# Designing a minibinder against inhibitor of growth family member 3

The target was inhibitor of growth family member 3, possibly just one domain of it: MLYLEDYLEMIEQLPMDLRDRFTEMREMDLQVQNAMDQLEQRVSEFFMNAKKNKPEWREEQMTSIKKDYYKALEDADEKVQLANQIYDLFSHRSQKSITK

The starting design was a 91-residue minibinder: DRRERRRLERERAAEKAVEFAREWVDEFAERVDPDDPEAEELFGEIAELAEDYADGVKDEVVRLDAAEEVLERMEKVVRDLDDDDDDDDDD

Computed backbone of the complex, before any changes:
Amino acid sequence: MLYLEDYLEMIEQLPMDLRDRFTEMREMDLQVQNAMDQLEQRVSEFFMNAKKNKPEWREEQMTSIKKDYYKALEDADEKVQLANQIYDLFSHRSQKSITK
Amino acid sequence: DRRERRRLERERAAEKAVEFAREWVDEFAERVDPDDPEAEELFGEIAELAEDYADGVKDEVVRLDAAEEVLERMEKVVRDLDDDDDDDDDD
Repeated sequence: MLYLEDYLEMIEQLPMDLRDRFTEMREMDLQVQNAMDQLEQRVSEFFMNAKKNKPEWREEQMTSIKKDYYKALEDADEKVQLANQIYDLFSHRSQKSITK
Repeated sequence: DRRERRRLERERAAEKAVEFAREWVDEFAERVDPDDPEAEELFGEIAELAEDYADGVKDEVVRLDAAEEVLERMEKVVRDLDDDDDDDDDD
């Protein structure tokens, strides 16, 4: 049986925490989208200019582009950790509110 | 395949987060006073944020996987062009 006080806590506290977490993930999602937009532009410029430039330029661009890509992957993996925290947060708090 | 494993992990995490948020909103909406506009607005906001996140992750997973394929192609192009420059015949 859910008591009134427990019900009010679930309505006010848990929803606000969830909103905050999804807002944080949305902001990180936009950061990754911006990084990928810039990466795609650099890749396009690489393929357009690779033949007419020297091998040193090709290597420098390739190394820099790969670095940008792995940074974007790292940020995307961080979002996975936030998604798991959301799942844990609601599973734990929902159980606590229902049983106590 | 490491690339495919990472792609599937990201897709699965996004699907779980969205599914949980939808289930949570539905479950608690049955328990809240339907005439409470603040609760209704908050639940709607959470659902919208979860859907926006899910849409972004689906596009992101495709873009990151495509970019990795492009990086592999870029490496091949660099090797091929470097080999052509070493030949001396057309320069």

Let's look at the site. It ran along the target's helices, where nonpolar and aromatic residues such as L18, F22, M36, F47, Y69 and Y87 lay among charged ones such as R19, D37, E40, R58 and K79. The binder faced it with two helices and an acidic tail.

Every structure and binding effect here was predicted by a model, and none is an experimental finding. Each trial was built on the best design so far, which we'll call the template, and compared with it. Substitutions always refer to the binder.

## 1. R73H

We began in binder helix 2 with R73H, and predicted binding was unchanged. The arginine had only grazed target F47, whereas histidine packed against it. Some packing elsewhere was lost, which may have offset the gain, and the starting design remained the template.

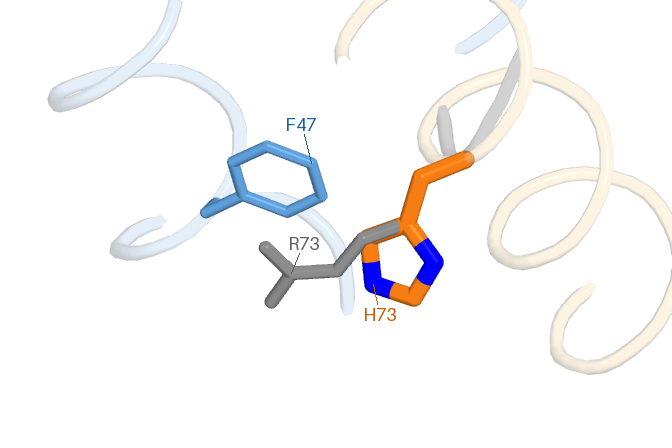
R73H beside target F47, with the old side chain gray, the new one orange and target residues blue. The close-ups each come from a single predicted structure, whose polar contacts are dashed; the text follows the consensus of the predictions, so the two can differ.

## 2. F28L

F28L, in helix 1, ranked about the same as the template and was not kept. Leucine reached target I11 and P15, where phenylalanine had made no steady contact. But binder W24 let go of P15, so the packing may simply have been redistributed.

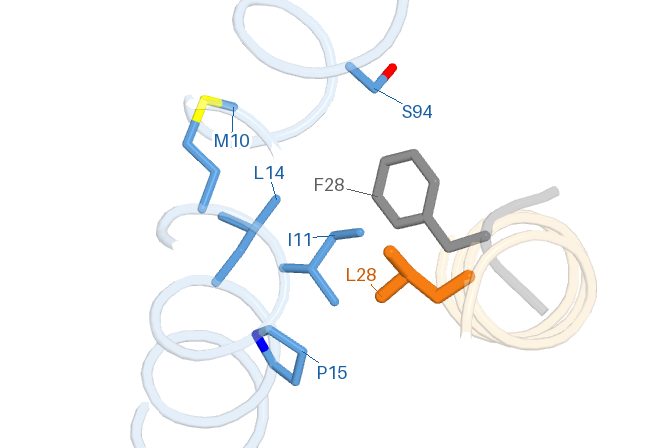
F28L with target M10, I11, L14, P15 and S94.

## 3. L81V

With L81V, late in helix 2, predicted binding was reduced, so leucine stayed. It had packed on target A50, K51 and R58, with a backbone hydrogen bond to R58. Valine lost both A50 and that bond, and the pose shifted, costing helix 1 its contacts with target D77 and V80. A short, branched side chain probably fitted this spot less well.

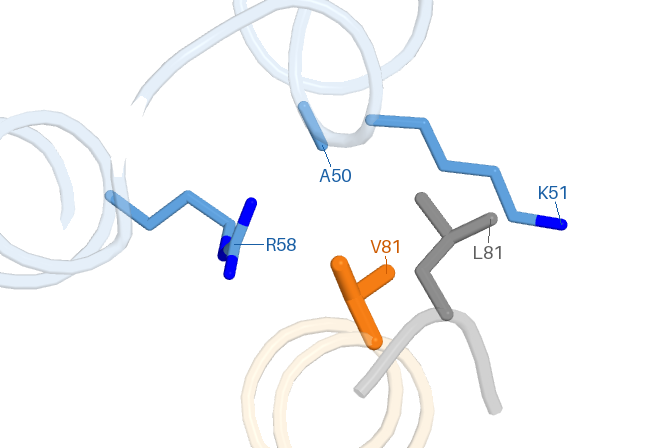
L81V with target A50, K51 and R58.

## 4. V70D

V70D, in helix 2, ranked better and became the template. Valine had packed on target F47, while aspartate lay against V43 instead. You might not expect a charge to suit such nonpolar neighbours, and no salt bridge appeared. The contacts don't explain this gain.

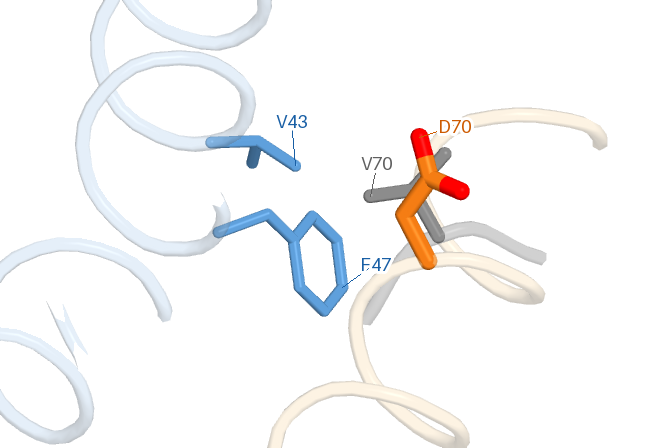
V70D with target V43 and F47.

## 5. Y53N

For Y53N, also in helix 2, the predicted effect was neutral, and tyrosine stayed. Its ring had packed on target M25, K79 and A83. Asparagine held on to M25 and hydrogen-bonded to the backbone of target F22 and R26, perhaps making up for the lost packing.

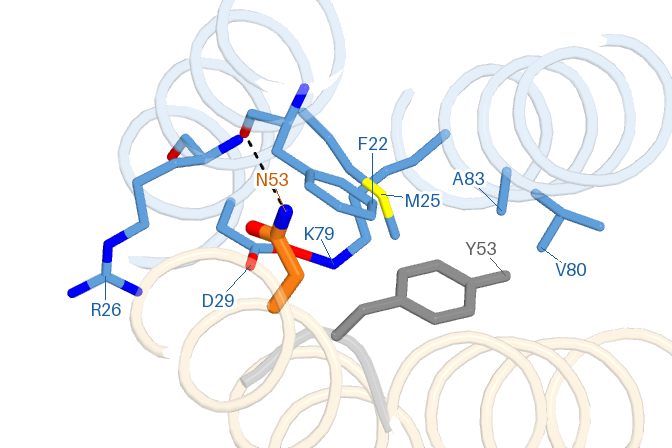
Y53N with target F22, M25, R26, D29, K79, V80 and A83.

## 6. D90P

Out in the tail, D90P left predicted binding unchanged and was set aside. Neither residue touched the target steadily, so removing a charge and stiffening the backbone here probably mattered little.

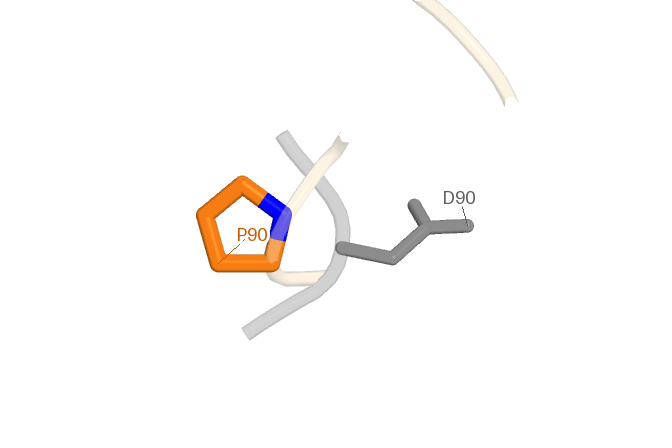
D90P, with no target residue close enough to be drawn.

## 7. W24M/Y53N/L81D

Together, W24M/Y53N/L81D ranked level with the template, which stood. In helix 1, tryptophan's packing on target F22, I86 and F90 gave way to methionine's on L14. N53 repeated its backbone hydrogen bonds.

At binder position 81, aspartate gave up leucine's contacts, packed on target P55 and formed a salt bridge with R58, while binder D82 lost its own. Leucine therefore looked replaceable in this combination, possibly because an acid suits the nearby arginine.

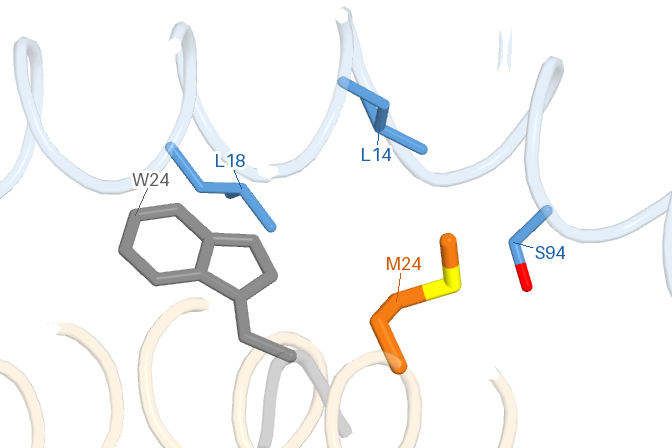
W24M with target L14, L18 and S94, the old binder laid onto the new pose.

## 8. L71Y

L71Y, in helix 2, was about as likely to bind, by the model, and was not adopted. Leucine had packed on target K66 and Y69, and the larger ring lay on M62 and K66. Binder E75 lost its salt bridge to K66, so the extra bulk seemed to bring a trade without a net gain.

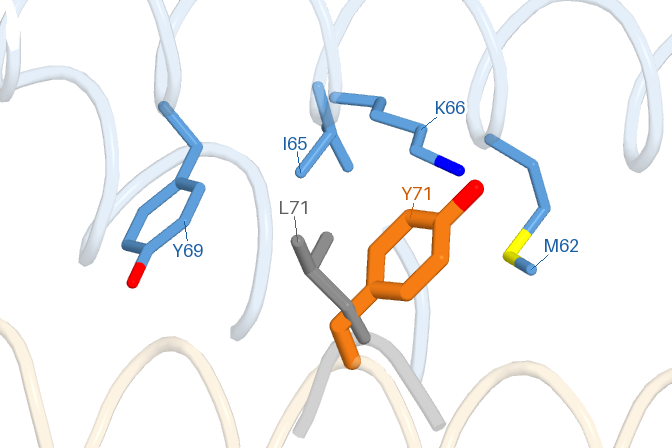
L71Y with target M62, I65, K66 and Y69.

## 9. R31M

Back in helix 1, R31M made no difference to predicted binding, and the template stayed. Arginine had packed on target I98, whereas methionine only brushed I11 and L14. This position probably contributed little with either side chain.

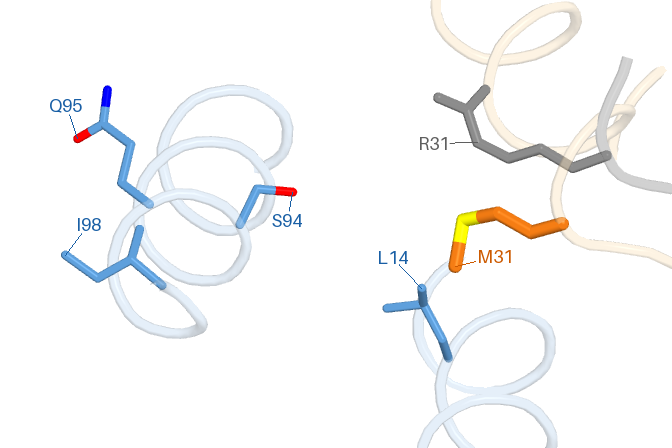
R31M with target L14, S94, Q95 and I98.

## 10. D36M/D52Q/V77I

The predicted effect of D36M/D52Q/V77I was neutral, and none was carried forward. In the binder's connecting loop, M36 just reached target I11, where aspartate had had no steady partner. In helix 2, Q52 replaced a salt bridge to target R26 with a hydrogen bond and packing, and I77 sat on target F47 as valine had. Both kept their partners, which may explain the tolerance.

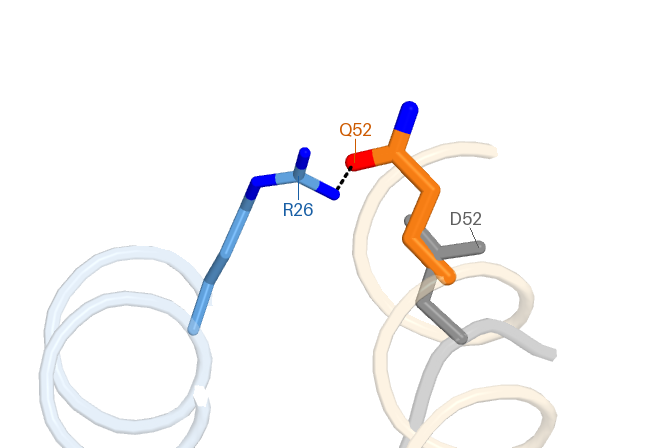
D52Q with target R26.

## 11. E27I

Predicted binding was improved by E27I, in helix 1, and this became the template. Glutamate had skimmed target F90, and isoleucine made no steady contact at all. Elsewhere, though, the backbone of binder A13 and A17 gained hydrogen bonds to target Y87, and binder V32 packed on target I11. The benefit may have been indirect, through how the helix settled against the target.

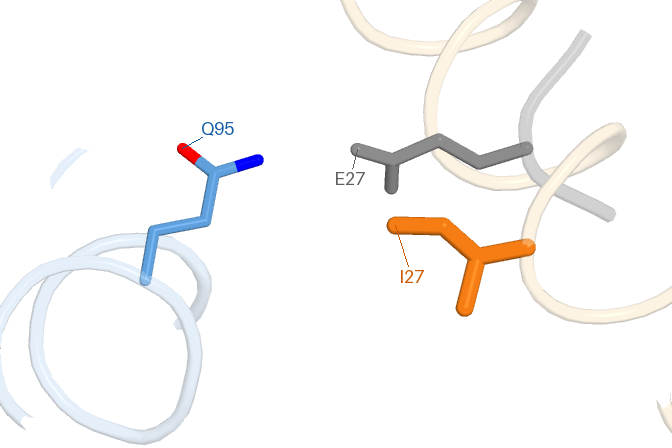
E27I with target Q95, the old binder laid onto the new pose.

## 12. L64V/E68M/R73F

L64V/E68M/R73F, all in helix 2, ranked worse and was dropped. V64 kept leucine's contact with target L73 but no longer reached M36. M68 lost glutamate's packing on target Y69, while F73 lay on F47 as arginine had. Helix 1 also lost its new hydrogen bonds to target Y87. Thinner packing is a plausible cause, but we can't assign it to one substitution.

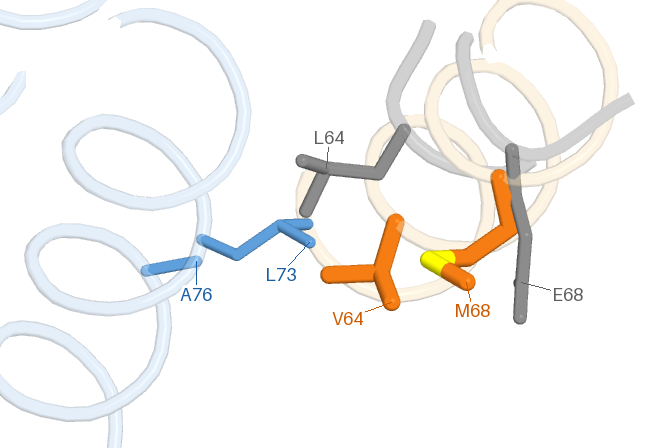
L64V and E68M with target L73 and A76, the old binder laid onto the new pose.

## 13. F20K/W24M/E60S

By the model, F20K/W24M/E60S was more likely to bind, and it took over as the template. In helix 1, phenylalanine had packed on target L18, Y87 and F90, whereas lysine hydrogen-bonded to N84 and lay along Y87. Flexible M24 fitted against target F22, I86, Y87 and F90, where tryptophan had touched L18, F90 and S94. Binder E23 gained a hydrogen bond to target Y87.

In helix 2, E60 had formed a salt bridge with target K79 but sat close to the like charge of D29. Serine kept a hydrogen bond to K79 without that repulsion. Any of these could have helped, and W24M had already appeared in a neutral combination, so the credit belongs to the set.

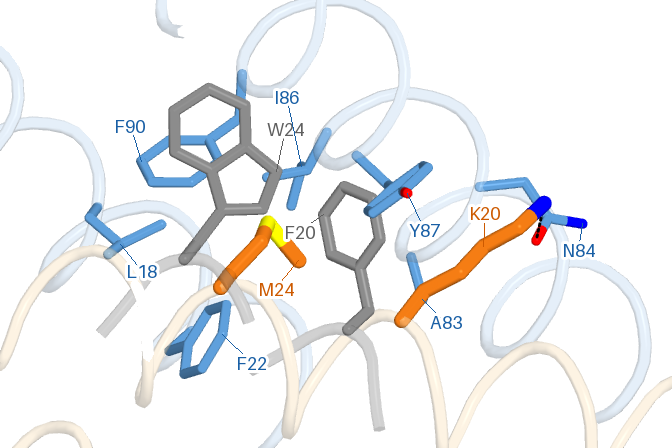
W24M and F20K with target L18, F22, A83, N84, I86, Y87 and F90, the old binder laid onto the new pose.

## 14. D85S

D85S, in the tail, ranked about the same and was not kept. Aspartate's salt bridge to target R58 disappeared, and serine found no steady partner. That bridge seemed dispensable, perhaps because binder D82 also paired with R58.

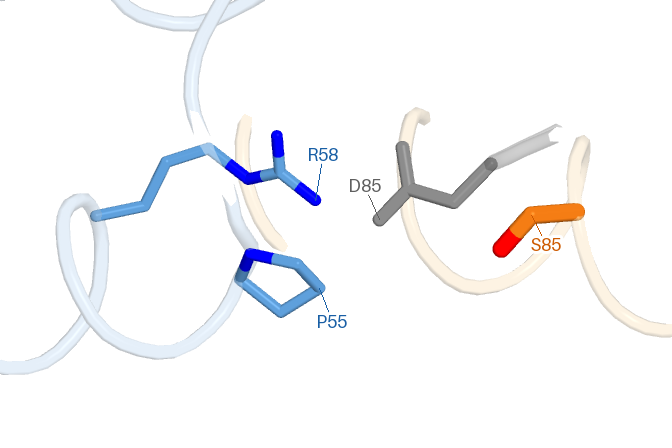
D85S with target P55 and R58.

## 15. F43Y/Y53N/R73F

With F43Y/Y53N/R73F in helix 2, predicted binding was greatly reduced, and the template stood. Y43 packed on target P15 and hydrogen-bonded to the backbone of M10, where phenylalanine had lacked steady contact. N53 lost tyrosine's hold on target K79 and A83 and bonded to the F22 backbone. F73 stayed on target F47, while binder L49 and D52 lost their packing on target R26.

Notice that Y53N had been tolerated on an earlier template, whereas R73F had already featured in a losing set. That raises a suspicion about R73F, but it was never tested alone.

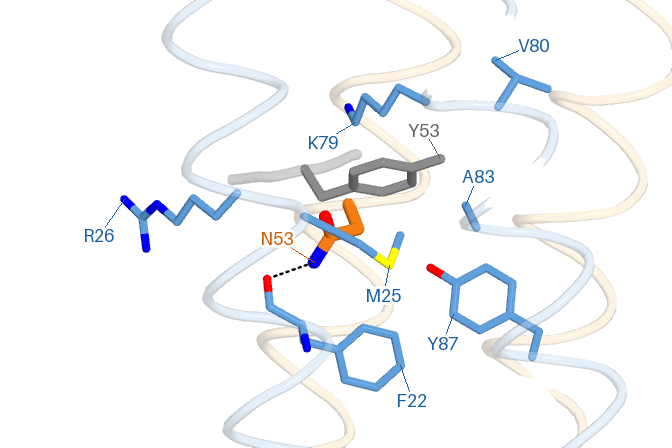
Y53N with target F22, M25, R26, K79, V80, A83 and Y87.

## 16. R63W

R63W, in helix 2, ranked far worse, so arginine stayed. It had packed on target M36 and formed salt bridges with D37 and E40. Tryptophan preserved the packing but had no charge to offer those acids. This was a lone substitution, so it gives us good reason to infer that the bridges mattered.

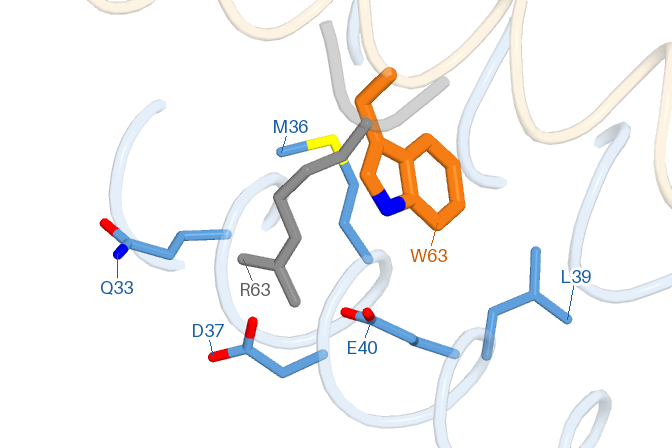
R63W with target Q33, M36, D37, L39 and E40.

## 17. D89L

Predicted binding was unchanged by D89L, and it was left behind. Neither side chain had a steady target contact, suggesting again that the tail's far end lay outside the interface.

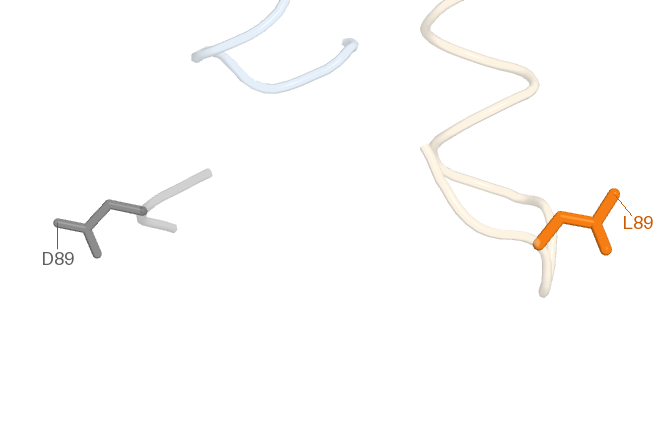
D89L, the old binder laid onto the new pose, with no target residue close enough to be drawn.

## 18. I46D/G56H/R63K

The predicted effect of I46D/G56H/R63K, all in helix 2, was strongly negative, and the set was discarded. Isoleucine had packed on target L18, R19 and F22, but aspartate hardly touched P15 and R19. H56 hydrogen-bonded to target D29, which glycine had only grazed. K63, though still positive, made neither of arginine's salt bridges. Losing either the nonpolar packing or the bridges could account for the drop, and this trial can't separate them.

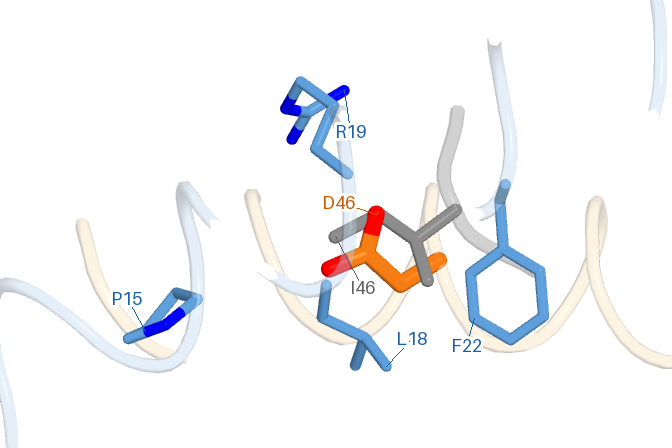
I46D with target P15, L18, R19 and F22.

## 19. A13L/L49N/V77I

A13L/L49N/V77I ranked alongside the template and did not replace it. In helix 1, leucine skimmed target V80 just as alanine had. In helix 2, N49 kept leucine's contact with target F22 but lost R26, and I77 again stayed on F47. Most partners were preserved, which probably explains the tolerance.

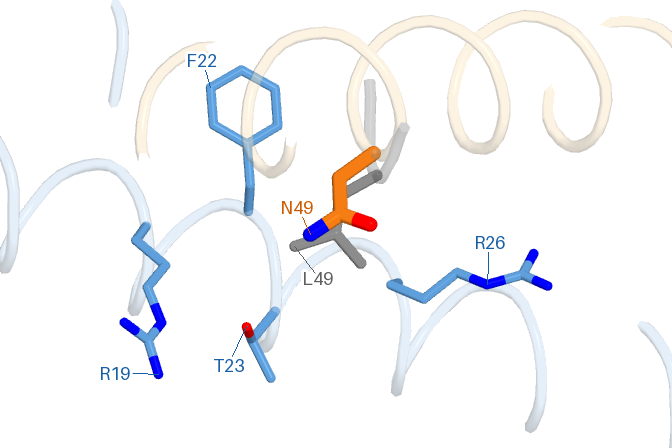
L49N with target R19, F22, T23 and R26.

## The resulting design

The best design came from trial 13 and carried F20K/W24M/E27I/E60S/V70D. It ranked far better than the start, and its predicted interface was confident.

Its sequence was: DRRERRRLERERAAEKAVEKAREMVDIFAERVDPDDPEAEELFGEIAELAEDYADGVKDSVVRLDAAEEDLERMEKVVRDLDDDDDDDDDD

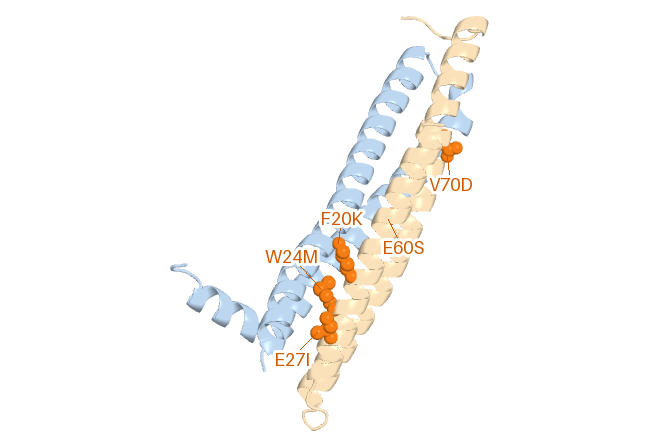
The whole final complex, with the target pale blue, the binder pale orange and side chains that differ from the start as orange spheres.

## What this target wants

So what should you take away? The predictions favored arginine at binder position 63, facing target D37 and E40. Neither tryptophan nor lysine reproduced its salt bridges.

Along the rest of helix 2, the favored design placed nonpolar side chains on the target: I46 against L18 and F22, L64 against M36 and L73, M74 and V78 against F46 and M62, and L81 against A50. Positions 74 and 78 were never varied, and 46 and 64 changed only in combinations. The predictions also favored K20, M24 and S60 as a set, offering hydrogen bonds to target N84 and K79 and flexible packing around F90. D70 and I27 each improved predicted binding, though their own contacts did not show why.

The predictions argued against losing R63 or putting valine at 81, and more tentatively against aspartate at 46, valine at 64 and phenylalanine at 73. Changes in the tail made little difference, and new contacts alone were no guarantee of better predicted binding.